# Substitutions in a minibinder against a SnoaL-like protein

The target is a SnoaL-like domain-containing protein from Alphaproteobacteria, possibly a single domain of it.

Target sequence: MNTEDESAINRVVNLYGFAVDTQGWELFDQIFTEDVDADYSETSHWRDLATLKSDFAGYHDPFDGTQHTMMNHLVHVDSDKANALTYATWRLIRRGLAGGDFWEGTGWYDDVLVRTAKGWRISSRVCRIIWWGGNPLVNETVPGVKFQLPVNALREERLAGRVRYFDAISQ

Starting binder, 75 residues: MKVKVKGKVKDPKAKEVLENLVEFLEGKGYYIVAFEDEENTYFNITKLDVDEDESPAIAVRVDKEGNAYQLKHNG

The two are predicted to dock like this:
Amino acid sequence: MNTEDESAINRVVNLYGFAVDTQGWELFDQIFTEDVDADYSETSHWRDLATLKSDFAGYHDPFDGTQHTMMNHLVHVDSDKANALTYATWRLIRRGLAGGDFWEGTGWYDDVLVRTAKGWRISSRVCRIIWWGGNPLVNETVPGVKFQLPVNALREERLAGRVRYFDAISQ
Amino acid sequence: MKVKVKGKVKDPKAKEVLENLVEFLEGKGYYIVAFEDEENTYFNITKLDVDEDESPAIAVRVDKEGNAYQLKHNG
Repeated sequence: MNTEDESAINRVVNLYGFAVDTQGWELFDQIFTEDVDADYSETSHWRDLATLKSDFAGYHDPFDGTQHTMMNHLVHVDSDKANALTYATWRLIRRGLAGGDFWEGTGWYDDVLVRTAKGWRISSRVCRIIWWGGNPLVNETVPGVKFQLPVNALREERLAGRVRYFDAISQ
Repeated sequence: MKVKVKGKVKDPKAKEVLENLVEFLEGKGYYIVAFEDEENTYFNITKLDVDEDESPAIAVRVDKEGNAYQLKHNG
């Protein structure tokens, strides 16, 4: 385990939260590889950075604010590759809605990172929601379409072999 | 610009949802891919410059009762 590499990787993961919350999509160049594979669900799966940036910008545009809190950082470094497992809380805000201003969710990021000439970058991400609550109208930005997202249990995903961090530390 | 729709929509209640989506998306640079299983009709709403095998910008599921749900998150 390399302490300097672990610190650099945690910076990349933390920067993601602030990049989204400031809508600083150019900062994604410091976070992801150009050919990143980001799997958030069957219908939220990006295979290049340009499309990821464009879709994230569109998704987050209607919010009056967001807060992504990245926490419980675990990192396993193996030479020029690494695995990271991160809990996150996502808060989305739209002011003036009946029922309250915010929606919140929590989940994890299961990241594979590679060392590039410009530093560590996420090359593969699996993001899964554990739960969500608050006012669903915050997310209902398409007329007549209700908000419904699948939720996941971390223990079940690990038992099914779908949380890569745990495979990496079993060596 | 008129929203292109690929695929057939058989369920009359899903057609009503589709008509509302087309109206909402008009001029915004999207196309829609429709598909179904035994229980639901699905609409993948994708920007014109993005291949349909990439993640859609908006994903909608319509049940047999005509209730429409968003299936996409960018957490």

Every structure and outcome here is a computational prediction, not a laboratory measurement.

## The binder's loops, helix and strands

What Val50→Ser does to predicted binding is weaken it. This binder loop trades a branched hydrocarbon for a small hydroxyl group. Neither the variant nor the template, which is the starting design, docks with confidence, so no contact explains the drop.

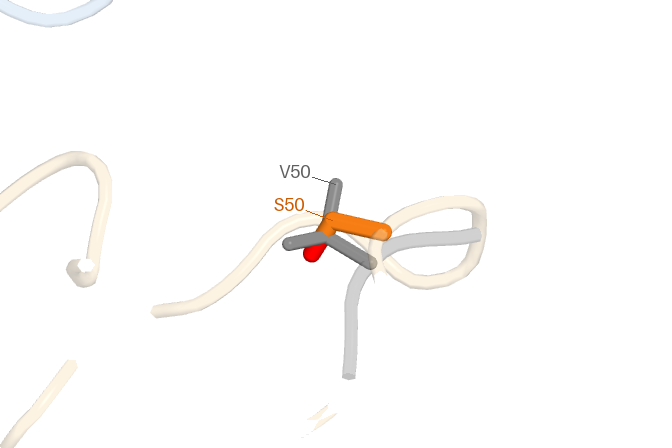
Val50→Ser, with the old binder overlaid on the new pose and no target residue near enough to draw; close-ups show old side chains in gray, new ones in orange and target residues in blue. In every panel, a dashed line is a polar contact in that particular model; the text goes by what most predictions agree on, which may be fewer bonds.

Lys10→Glu, Asn20→Glu and Asn74→His together lower predicted affinity. They reverse a loop charge, add a negative charge to helix 1 and replace an amide with an imidazole ring in the C-terminal loop. The pose stays uncertain, and their effects cannot be separated.

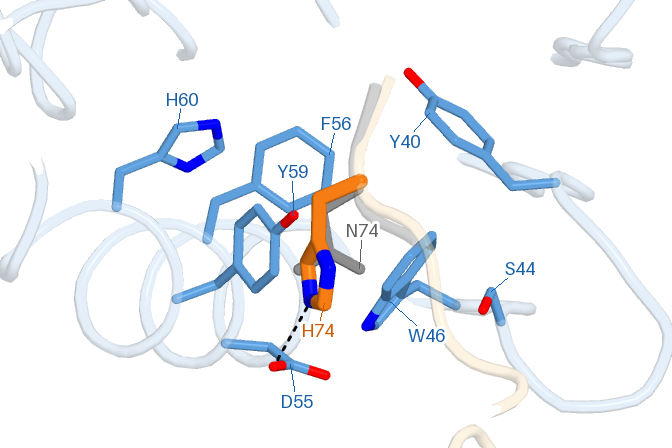
Asn74→His with target Tyr40, Ser44, Trp46, Asp55, Phe56, Tyr59 and His60.

The Ala59→Leu variant is a weaker predicted binder than the template. Strand 3 gains hydrophobic bulk, but there is no reliable placement to show what it meets.

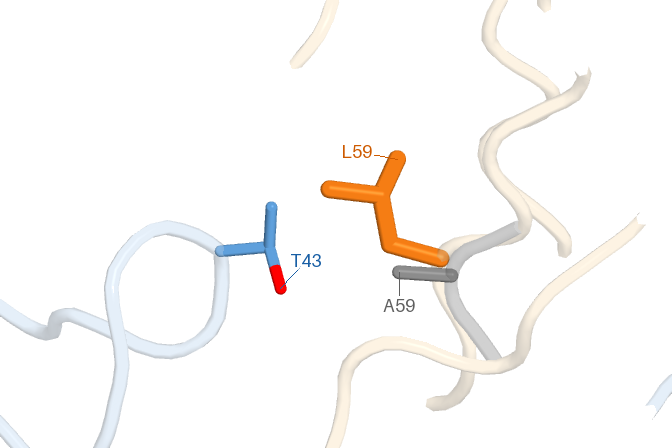
Ala59→Leu with target Thr43, the old binder overlaid on the new pose.

For Ile58→Trp with Leu71→Tyr, the computed effect on binding is unfavorable. Aromatic rings in strand 3 and the C-terminal loop offer more packing surface, yet no dependable interface emerges.

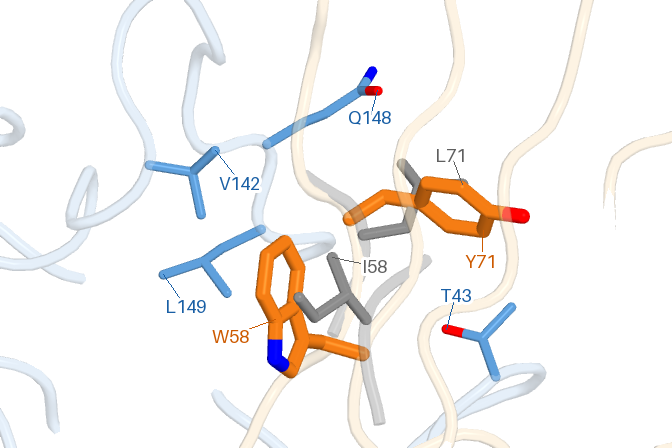
Ile58→Trp and Leu71→Tyr with target Thr43, Val142, Gln148 and Leu149.

With Asp53→Asn, Ser55→Gln and Arg61→Ser, the binder is predicted to grip the target less well. One loop loses a negative charge and gains two amides, while strand 3 loses a positive charge. Docking remains unresolved.

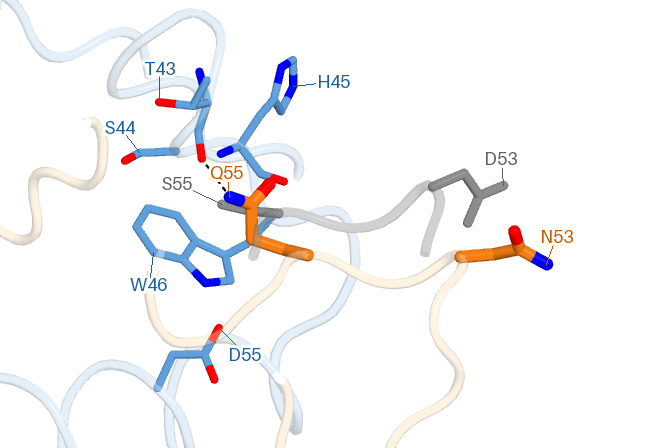
Ser55→Gln and Asp53→Asn with target Thr43, Ser44, His45, Trp46 and Asp55.

Asp53→Glu combined with Ala68→Leu weakens modelled binding. The loop acid lengthens and the strand 4 side chain grows, with no trustworthy contacts to account for the result.

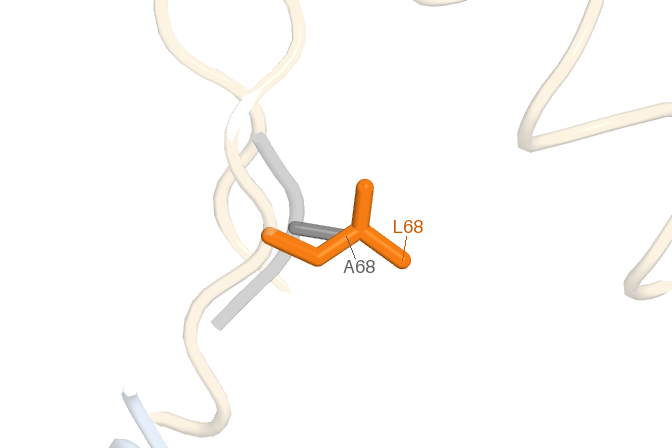
Ala68→Leu, the old binder overlaid on the new pose, with no target residue in drawing range.

With Ala57→Lys, Arg61→Gln and Leu71→Asn, expected affinity goes down. A positive charge moves along strand 3, and a hydrophobic loop residue turns polar. The binder's position on the target is still undefined.

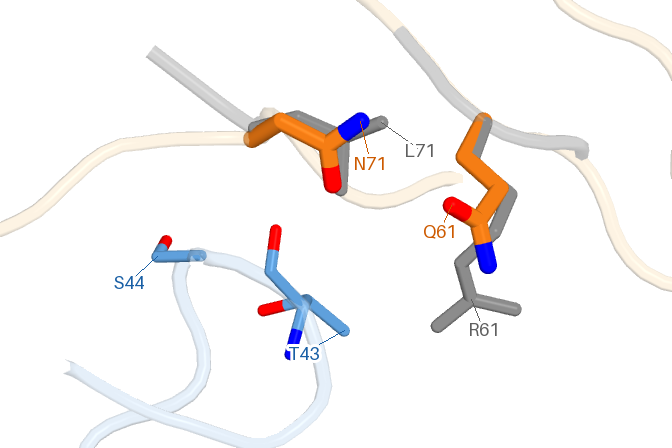
Leu71→Asn and Arg61→Gln with target Thr43 and Ser44, the old binder overlaid on the new pose.

The variant carrying Leu21→Arg, Asp53→Tyr and Asn67→Leu is predicted to bind more weakly than the template. Helix 1 gains a charge, while a loop and strand 4 become more hydrophobic. Again there is no credible pose to interpret.

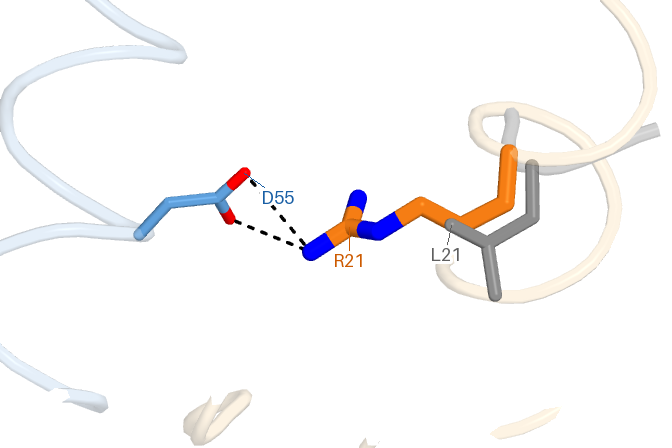
Leu21→Arg with target Asp55, the old binder overlaid on the new pose.

Val60→Pro with Asn74→Gln is unfavorable for predicted binding. Proline removes a backbone hydrogen-bond donor from strand 3, and glutamine lengthens a loop amide. Proline often disrupts strands, but the unsettled pose leaves the cause open. The starting design remains the template.

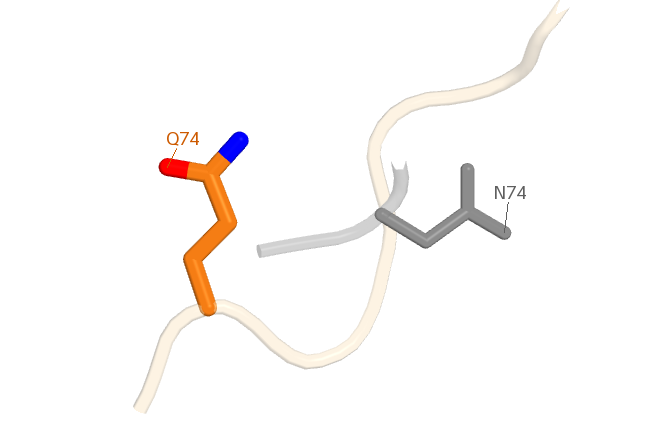
Asn74→Gln, the old binder overlaid on the new pose, with no target residue close enough to show.

## The C-terminal residue and accompanying sites

With Asn44→His and Gly75→Ile, the binder is predicted to grip the target far better. A confident pose appears. Binder His44, in strand 2, only grazes target Thr43. The terminal Ile75 packs against target Trp90 and Trp103, and its backbone hydrogen-bonds to target Tyr16.

Glycine has no side chain to offer these tryptophans, so isoleucine plausibly supplies a hydrophobic anchor, though neither substitution is tested alone. Both carry into the new template.

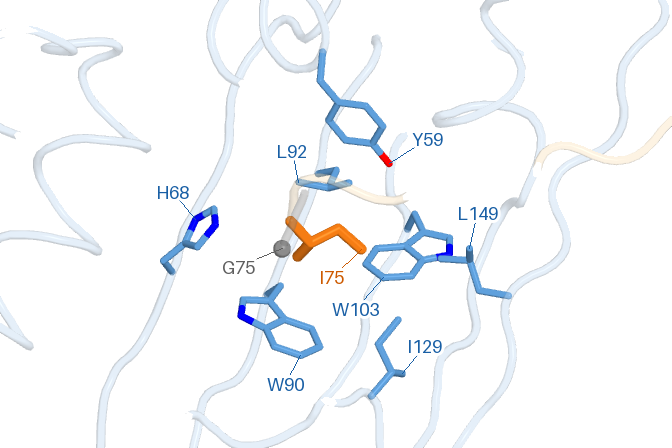
Gly75→Ile with target Tyr59, His68, Trp90, Leu92, Trp103, Ile129 and Leu149.

What Val22→Ser, Glu54→Asp and Ile75→Phe do to predicted binding is strengthen it. Binder position 22, in helix 1, has no persistent target contact before or after. The binder's loop residue Glu54 lies near the like charge of target Asp48, whereas the shorter Asp54 makes no steady contact, which may ease repulsion.

Binder Phe75 keeps the isoleucine's contacts and adds packing against target Tyr59, Leu92, Ile129 and Phe147. Its backbone now also hydrogen-bonds to target His68 and Tyr109. The larger, flat ring appears to fill this aromatic-rich pocket more completely, but its share of the gain is not isolated. All three substitutions join the template.

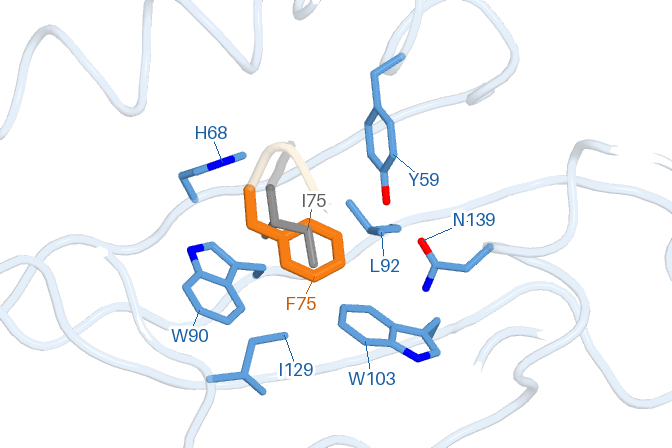
Ile75→Phe with target Tyr59, His68, Trp90, Leu92, Trp103, Ile129 and Asn139.

## Strands 3 and 4 and their adjoining loops

Ala59→Lys sends predicted affinity sharply down. Both side chains pack against target Thr43 from strand 3, but contacts shift elsewhere. Binder Ile58 loses target Val142, binder Lys72 loses its hydrogen bond to the Thr43 backbone, and binder Phe75 exchanges target Phe147 for Leu149. Binder Gln70 gains packing on Phe147 and a backbone-to-backbone hydrogen bond with target Gln148.

A long side chain here may push the binder out of its seat. A preference for small size would also fit the earlier leucine result, although that variant has no reliable pose. The template keeps Ala59.

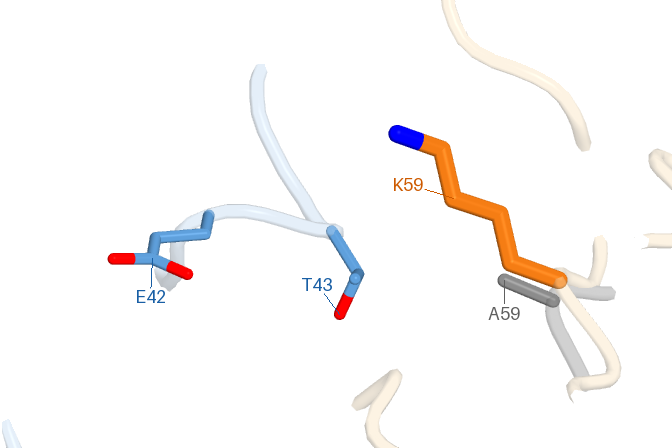
Ala59→Lys with target Glu42 and Thr43.

The variant with Ser55→Tyr, Ala68→Val and Tyr69→Thr is a far weaker predicted binder than the template. It no longer docks with confidence. In the template, the binder's loop residue Ser55 hydrogen-bonds to the backbone of target Thr43. In strand 4, Ala68 packs on target Val145 and pairs backbones with Lys146, while Tyr69 lies against target Lys146 and Gln148.

Crowding at the two small positions or loss of the tyrosine ring could each be responsible. None of these substitutions is kept.

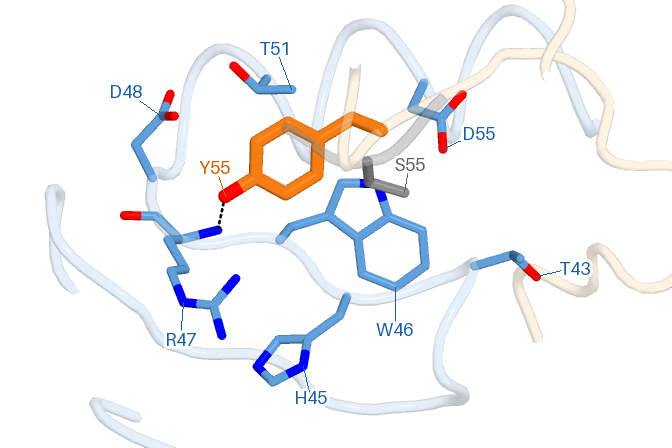
Ser55→Tyr with target Thr43, His45, Trp46, Arg47, Asp48, Thr51 and Asp55.

For Lys72→Phe, the computed effect on binding is favorable. This binder loop residue gives up a hydrogen bond to the backbone of target Thr43 and instead packs against target Tyr59, which also touches binder Phe75. Binder Gln70 gains packing on target Phe147.

Extending the aromatic cluster seems to be worth more than a polar contact from a flexible lysine. This single substitution enters the template.

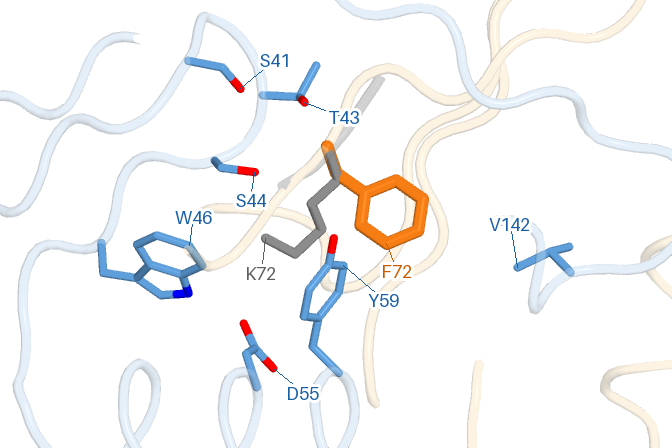
Lys72→Phe with target Ser41, Thr43, Ser44, Trp46, Asp55, Tyr59 and Val142.

With Tyr69→Leu, the binder is predicted to grip the target far worse. The strand 4 tyrosine rests against target Lys146 and Gln148, and with leucine the pose becomes uncertain.

Hydrophobicity alone appears insufficient. A broad ring with a polar tip may suit these long, polar side chains better, which is also consistent with the earlier Thr69-containing variant. The template keeps Tyr69.

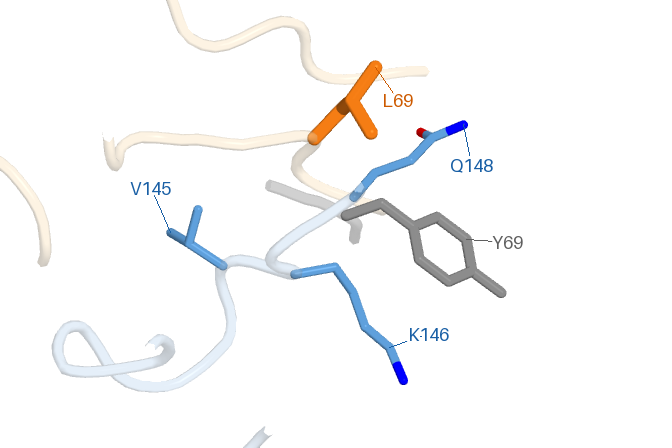
Tyr69→Leu with target Val145, Lys146 and Gln148.

## The complete interface

The best design overall is the Lys72→Phe template, which also differs from the start in carrying Ser22, His44, Asp54 and Phe75. It has a confident modelled interface and is predicted to bind far better than the starting design.

Final binder: MKVKVKGKVKDPKAKEVLENLSEFLEGKGYYIVAFEDEENTYFHITKLDVDEDDSPAIAVRVDKEGNAYQLFHNF

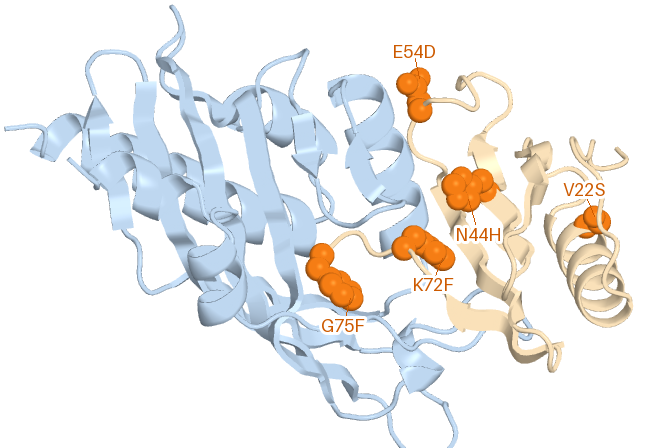
The whole final complex, with the target in pale blue, the binder in pale orange and side chains that differ from the start as orange spheres.

The predictions favor a binder whose C-terminus reaches the target pocket formed by Tyr59, Trp90, Leu92, Trp103, Ile129 and Phe147. Binder position 75 suits a large hydrophobic side chain, with phenylalanine present in the best variants, and a backbone placed to hydrogen-bond with target Tyr16, His68 and Tyr109. At binder position 72, phenylalanine against target Tyr59 is preferred over lysine. Between them, binder His73 packs on target Tyr40, Ile129 and Leu149, and binder Asn74 on target Trp46, Phe56 and Tyr59.

A second contact runs along the target loop from Val142 to Gln148. Binder Ala68 and Gln70 pair backbones with target Lys146, while binder Phe24, Ile58 and Val60 provide hydrophobic packing around Val142 to Val145. Here the predictions strongly favor tyrosine over leucine at binder position 69.

Beside target Thr43, they favor a small residue at binder position 59 and argue against lysine. More tentatively, because the evidence comes from combined substitutions, they suggest keeping binder Ser55 and Ala68 small and avoiding a long acidic side chain near target Asp48.